Biochemist: A strand-borne tyrosine marks this site on our target, a BLUF domain-containing protein from Leisingera.

The target reads: MHRLVITAKLAAGTTHQQIARFISQNRQPMQKGGATGMMIRSGGTVHIILEGPEAVMQATADAAASSGIFTSAKAAQTMPIRCRVFDGICLAYAKPEQLGAGMSRDVAMLTGLDVPPQALAA

The starting minibinder reads: GLVELVRRRLERARENPELPGFDVFEDILDSFGERIREIPDEDLERLIDVVREFAGSPSVKLLLRYLRELREERRRR

Structural biologist: That is target Tyr93, lying against binder Phe22. Every structure and outcome here is computed, with nothing measured in a lab. Each variant alters the binder and is compared with the best design so far.

Biochemist: Does Ser59 to Ala with Arg65 to Tyr improve or spoil binding?

Structural biologist: It is predicted to spoil it badly. In the fourth helix, Ser59 only grazes the target, while Arg65 hydrogen-bonds to target Val85's backbone and touches Met103. The variant has no reliable placement, so its contacts are unknown.

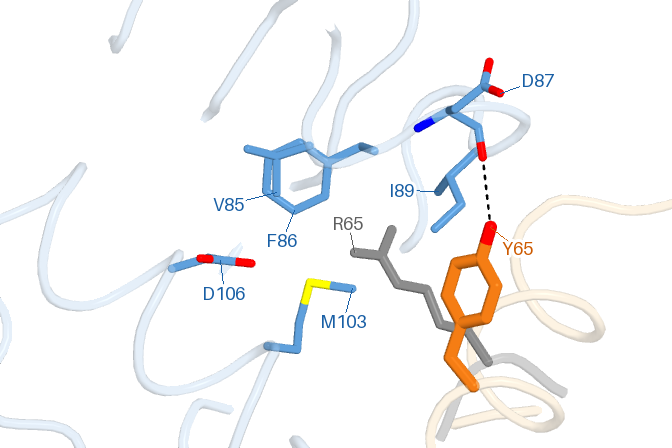
Arg65 to Tyr near target Val85 and Met103, with the old side chain gray, the new orange and target residues blue. Here and below, any dashes link polar atoms that lie close in one sampled model; some don't hold up in repeat predictions, and the text doesn't count them.

Biochemist: Does Leu19 to Phe with Leu62 to Tyr bind more or less avidly?

Structural biologist: Far less avidly in the prediction, again without a dependable complex. Loop residue Leu19 has no steady contact, but Leu62 nestles against target Ile89 and Ala92, where tyrosine may be too bulky.

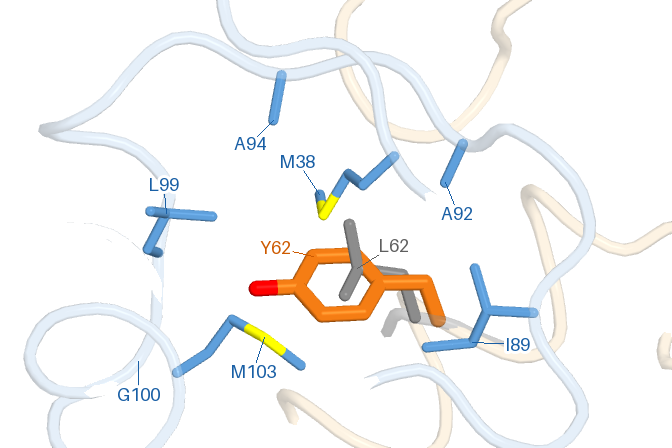
Leu62 to Tyr near target Ile89 and Ala92.

Biochemist: Would Val24 to Ile with Leu29 to Gln outcompete the starting design?

Structural biologist: Yes, it is predicted to, and both carry forward. Position 24, in the second helix, stays off the target. Gln29 keeps leucine's contact with target Gln98 and adds a hydrogen bond to its backbone, plausibly the gain.

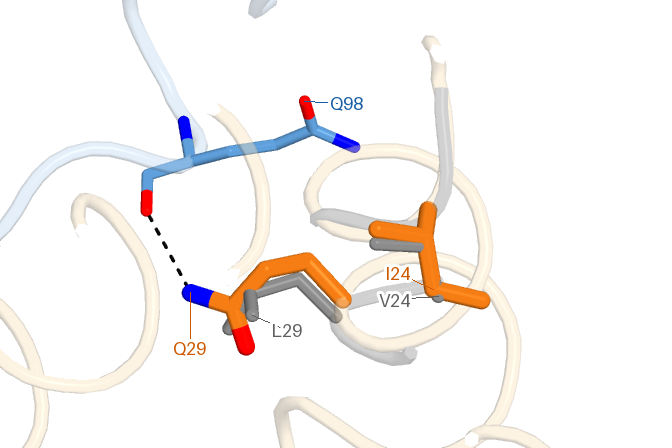
Leu29 to Gln and Val24 to Ile, with target Gln98.

Biochemist: Is Asp23 to Tyr with Glu69 to Ser stickier?

Structural biologist: No, it is modelled as less sticky. In the loop, Tyr23 still hydrogen-bonds to target His16, now at its backbone. In the fourth helix, Ser69 loses glutamate's bond to target Gly102's backbone, perhaps for lack of reach.

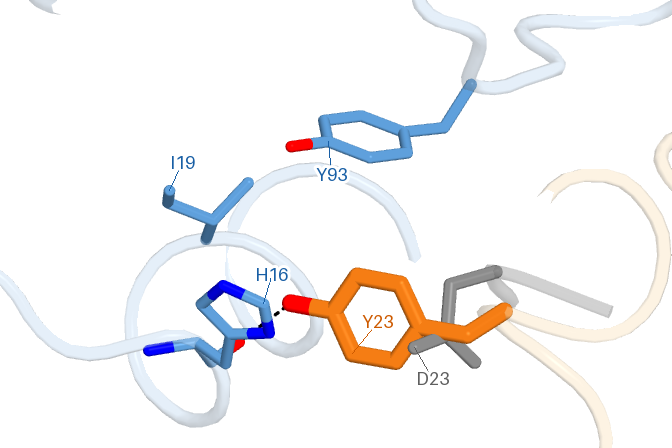
Asp23 to Tyr near target His16 and Tyr93.

Biochemist: Do Gly21 to Asp, Glu26 to Pro and Gly56 to Arg help or hurt?

Structural biologist: Together they improve predicted binding, and all are kept. Asp21 gives a previously idle loop position a salt bridge with target Arg27. Pro26 gives up the bridge to target Lys95, but keeps the backbone bond to Gln98 and rests against Tyr93. Position 56 stays clear. The new charge pair may help, though nothing isolates it.

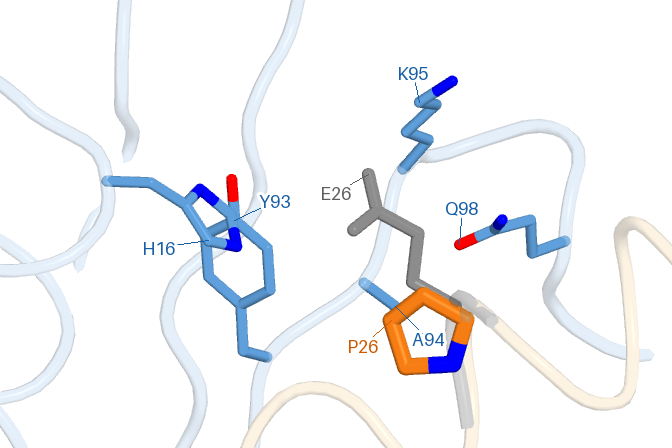
Glu26 to Pro near target Tyr93, Lys95 and Gln98.

Biochemist: More or less avid with Leu19 to Glu and Val51 to Ala?

Structural biologist: More avid, the model says, so both stay. Neither the loop position nor third-helix position 51 steadily touches the target before or after, so contacts don't explain this.

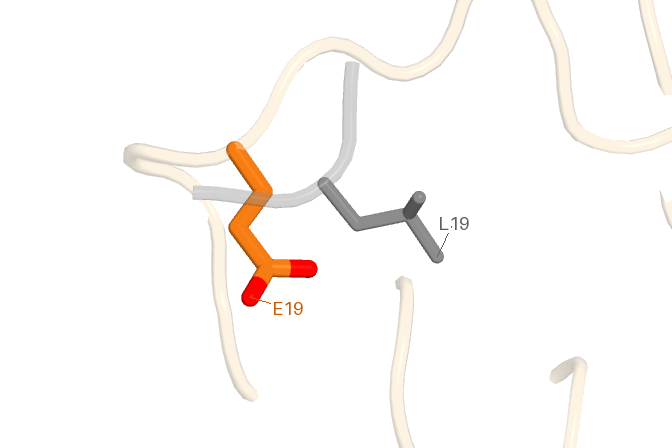
Leu19 to Glu, with no target residue close enough to draw.

Biochemist: Would Pro20 to Ala, Asp21 to Leu and Phe22 to Glu outcompete the best design so far?

Structural biologist: No, that variant is expected to lose heavily. Position 20 leaves target Ala20, and Leu21 cannot bridge to target Arg27. Glu22 takes over that bridge but abandons the ring's contacts with target His16, Ile19, Ala20, Ile23 and Tyr93. Charge seems a poor fit for this largely nonpolar patch.

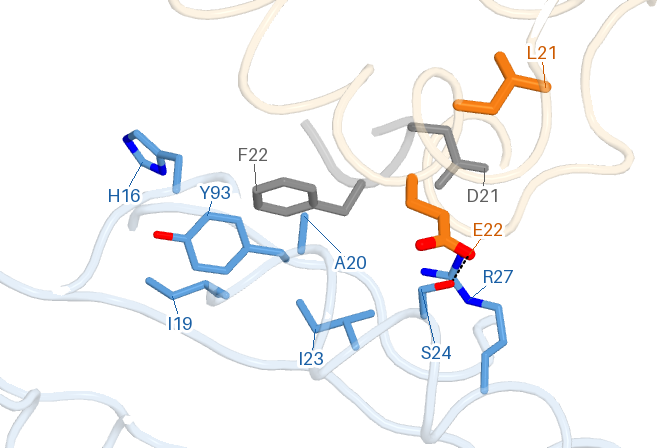
Phe22 to Glu and Asp21 to Leu near target Ile23, Arg27 and Tyr93.

Biochemist: Any stickier with Asp21 to Phe, Lys61 to Arg and Glu73 to Asp?

Structural biologist: No, less sticky by prediction. In the fourth helix, Arg61 turns a glancing contact into a hydrogen bond with target Gly88's backbone, and position 73 stays marginal. Phe21 loses the bridge to target Arg27, which may outweigh that.

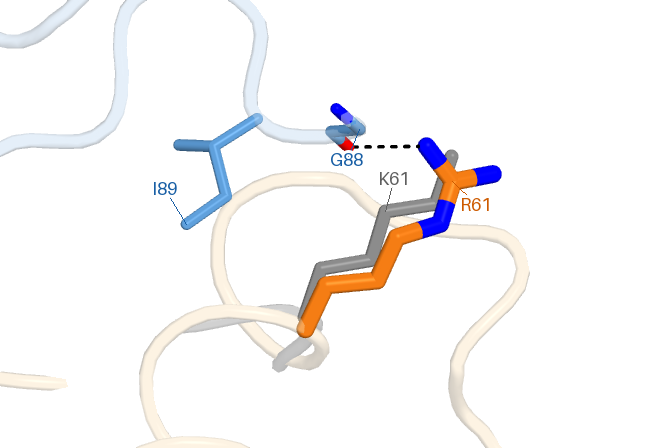
Lys61 to Arg beside target Gly88 and Ile89.

Biochemist: Do Pro26 to Glu, Arg65 to Tyr and Glu73 to Ala improve or spoil things?

Structural biologist: They sharply spoil predicted binding. Glu26 regains its bridge to target Lys95, and Ala73 loses only fleeting contacts. Tyr65 trades target Val85 and Met103 for Asp87's backbone and Ile89, possibly a poor exchange, though the blame cannot be divided.

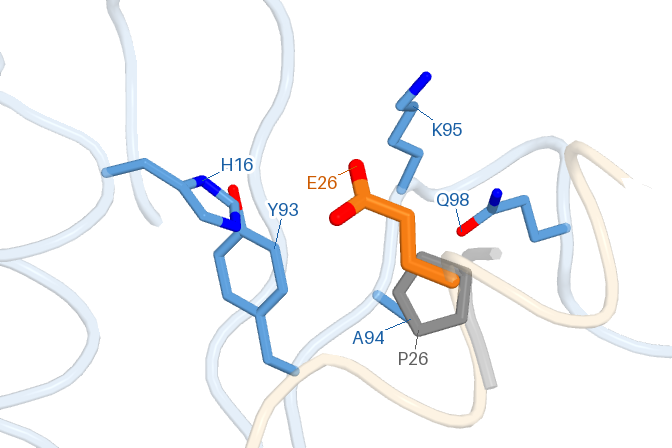
Pro26 to Glu near target Tyr93, Lys95 and Gln98.

Biochemist: How avid is the variant with Asp23 to Ile, Leu62 to Thr and Glu69 to Gln?

Structural biologist: Much less avid as modelled, with no trustworthy arrangement. Isoleucine cannot copy Asp23's hydrogen bond to target His16. Threonine may underfill Leu62's hollow, now lined by target Met38, Ala92, Leu99 and Met103. Glutamine removes the charge with which Glu69 meets the target backbone from Ala101 to Met103.

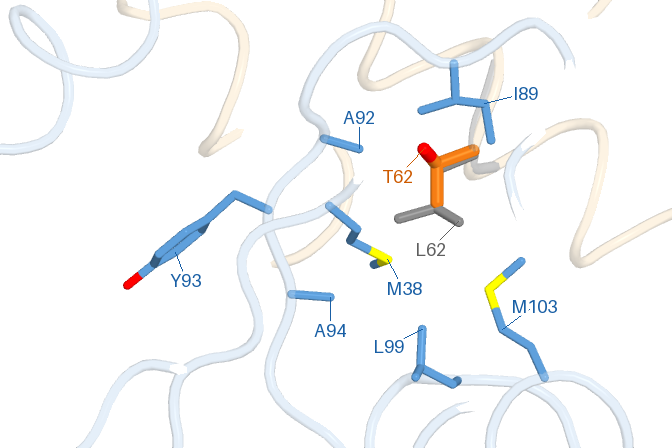
Leu62 to Thr, laid onto the earlier design's pose, near target Met38, Leu99 and Met103.

Biochemist: Would Phe25 to Met, Gln29 to Leu and Arg37 to Ala win the competition?

Structural biologist: No, the forecast is a heavy loss. Along the second helix, Met25 still meets target Gln98 but loses Ala94, Leu29 forfeits the bond to Gln98's backbone, and Ala37 no longer reaches target Leu120. These losses may add up.

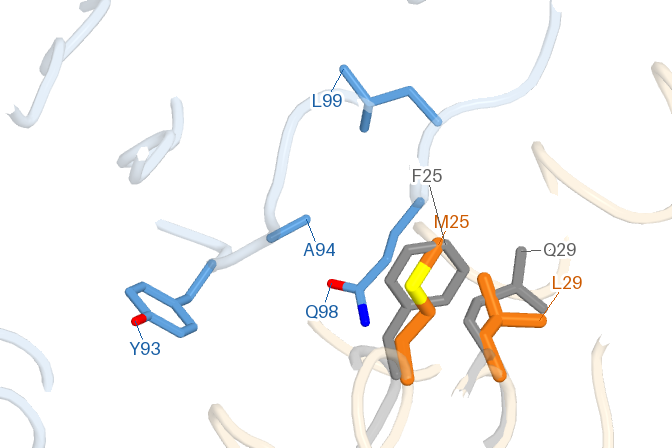
Phe25 to Met and Gln29 to Leu near target Ala94 and Gln98.

Biochemist: Are Gln29 to Glu, Arg65 to Gly and Glu69 to Lys likely to add stickiness?

Structural biologist: No, predicted stickiness plunges, and the binder's position is uncertain. All the original side chains hydrogen-bond to target backbone. Glutamate lacks glutamine's donor group, glycine has no side chain, and lysine reverses a charge, so any could contribute.

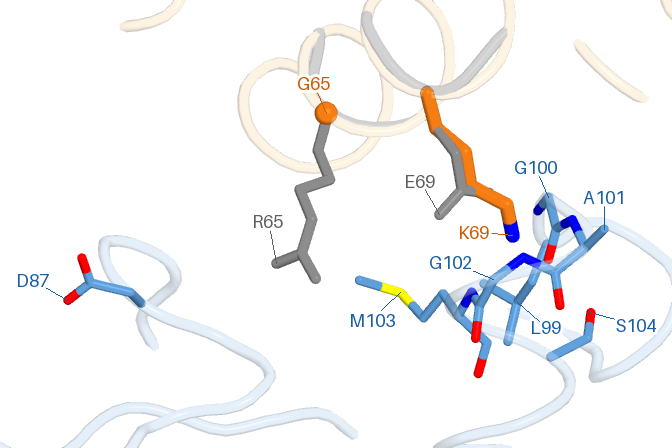
Glu69 to Lys and Arg65 to Gly, laid onto the earlier design's pose, near target Gly102 and Met103.

Biochemist: Do Phe22 to Tyr, Lys61 to Glu and Arg65 to Tyr help or harm?

Structural biologist: They harm computed binding. Tyr22 keeps the ring's contacts and hydrogen-bonds to target His16, while binder Asp23 loses that bond. Position 61 remains peripheral. Tyr65 touches target Ile89 and Met103 but drops the Val85 bond, a recurring suspect.

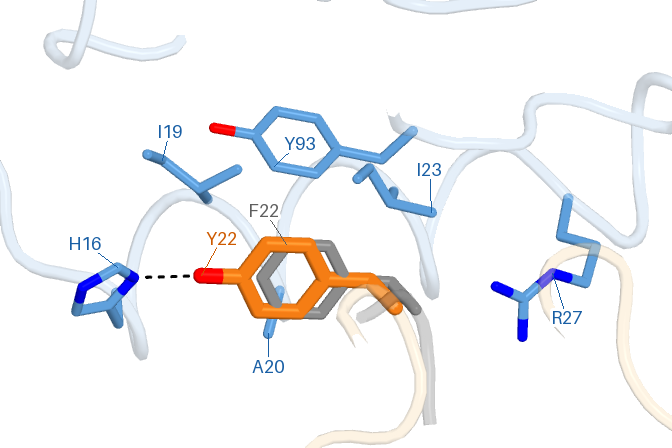
Phe22 to Tyr near target His16, Ile23 and Tyr93.

Biochemist: More or less avid with Arg65 to Tyr and Glu69 to Asp?

Structural biologist: Less avid, by prediction. Tyr65 again shifts to target Asp87 and Ile89. The shorter Asp69 holds the backbone of target Ala101 and Gly102 but misses Met103. Reach may matter at both positions.

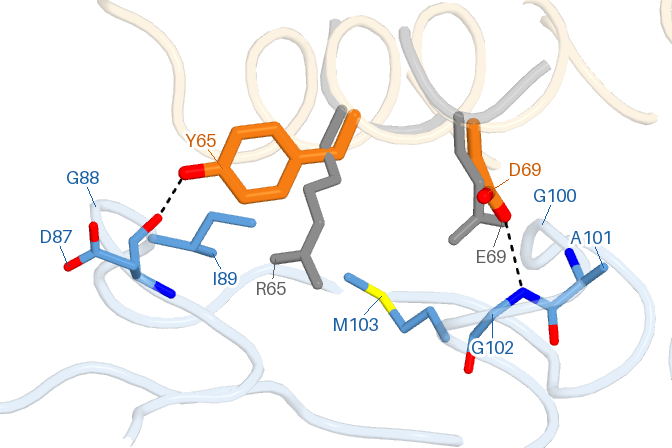
Arg65 to Tyr and Glu69 to Asp near target Asp87, Ile89 and Gly102.

Biochemist: Would Phe25 to Ala with Arg37 to Phe outcompete the best design so far?

Structural biologist: No, it is predicted to fall far behind, with no credible docking. A methyl group probably cannot cover target Ala94 and Gln98 as the ring does, though replacing Arg37 beside target Leu120 may also count.

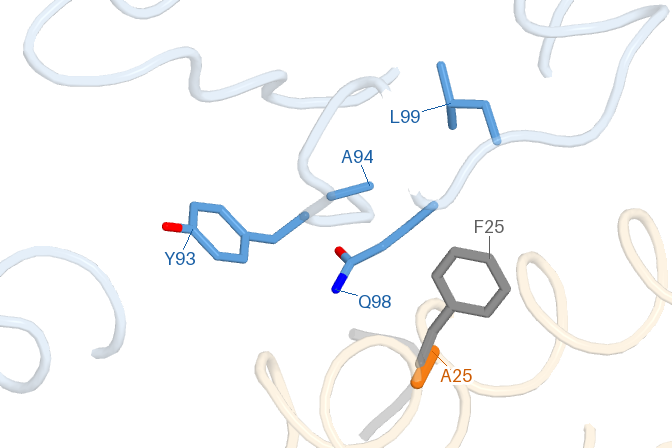
Phe25 to Ala near target Ala94 and Gln98.

Biochemist: Is Phe22 to Tyr with Arg37 to His stickier?

Structural biologist: No, predicted binding is about unchanged, and neither is kept. Tyr22 preserves the ring's contacts and again takes over binder Asp23's bond to target His16, while His37 lets go of target Leu120. Both seem tolerated, unless their effects cancel.

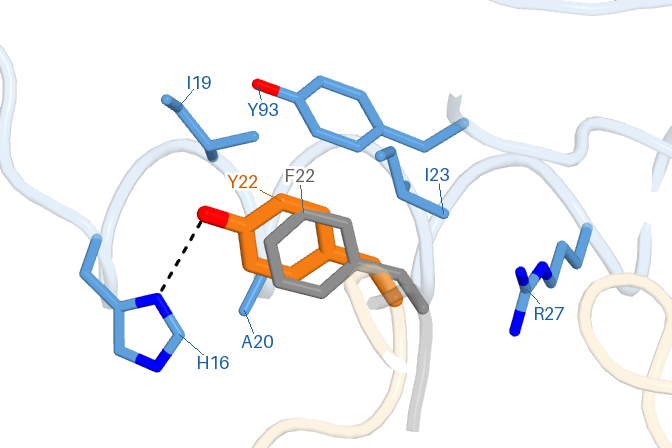
Phe22 to Tyr beside target His16, Ile19 and Tyr93.

Biochemist: Does Pro58 to Ala with Leu62 to Arg improve or spoil binding?

Structural biologist: It spoils it severely in the model, leaving no convincing complex. Pro58, in the fourth helix, leans against target Arg27 and Cys90, and alanine offers less surface. Arg62 would bring charge into a greasy hollow, probably a costly mismatch.

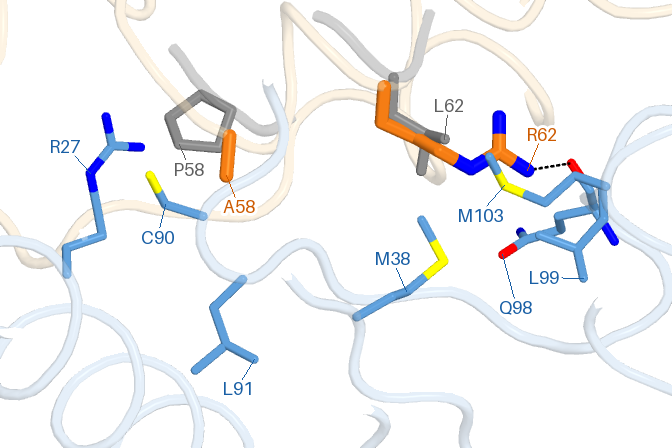
Leu62 to Arg and Pro58 to Ala near target Met38, Cys90 and Leu99.

Biochemist: And Phe25 to Leu with Glu38 to Asp, more or less avid?

Structural biologist: Less avid, as computed. Binder position 38 stays off the target, while Leu25 only brushes target Ala94, Gln98 and Leu99. That suggests the ring's broad face matters.

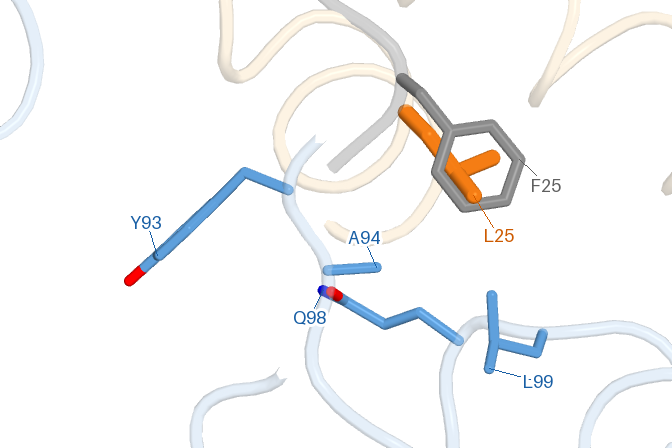
Phe25 to Leu near target Ala94, Gln98 and Leu99.

Biochemist: Which design comes out best?

Structural biologist: The one carrying Leu19 to Glu, Gly21 to Asp, Val24 to Ile, Glu26 to Pro, Leu29 to Gln, Val51 to Ala and Gly56 to Arg. It is predicted to bind far better than the start, with a confidently modelled interface.

It reads: GLVELVRRRLERARENPEEPDFDIFPDIQDSFGERIREIPDEDLERLIDVAREFARSPSVKLLLRYLRELREERRRR

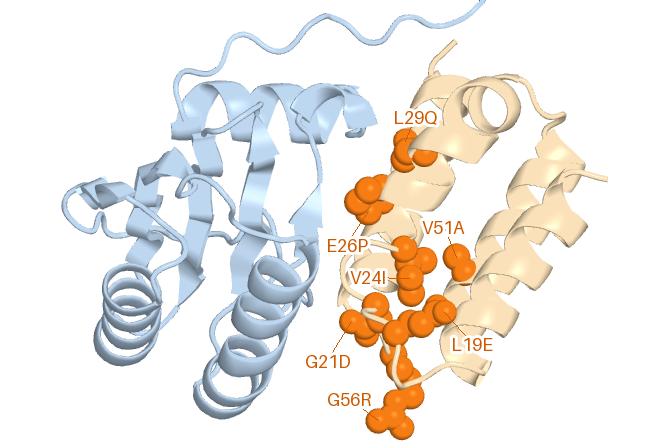
The final complex, target pale blue and binder pale orange, with side chains differing from the start as orange spheres.

Biochemist: So what does this target want?

Structural biologist: The predictions favor an aromatic ring at binder position 22 against the target's helix and Tyr93, phenylalanine at 25 over target Ala94 and Gln98, and leucine at 62 between target Met38 and Leu99. Around those, they favor polar partners: Asp21 for target Arg27, Asp23 for His16, Gln29 for Gln98's backbone, and the long Arg65 and Glu69 for the backbone of the target's loops. They argue against charge at 22 or 62, shrinking 25, resizing 62, tyrosine at 65, and shortening or removing the acid at 69. Since replacements always come in groups, each preference remains an inference.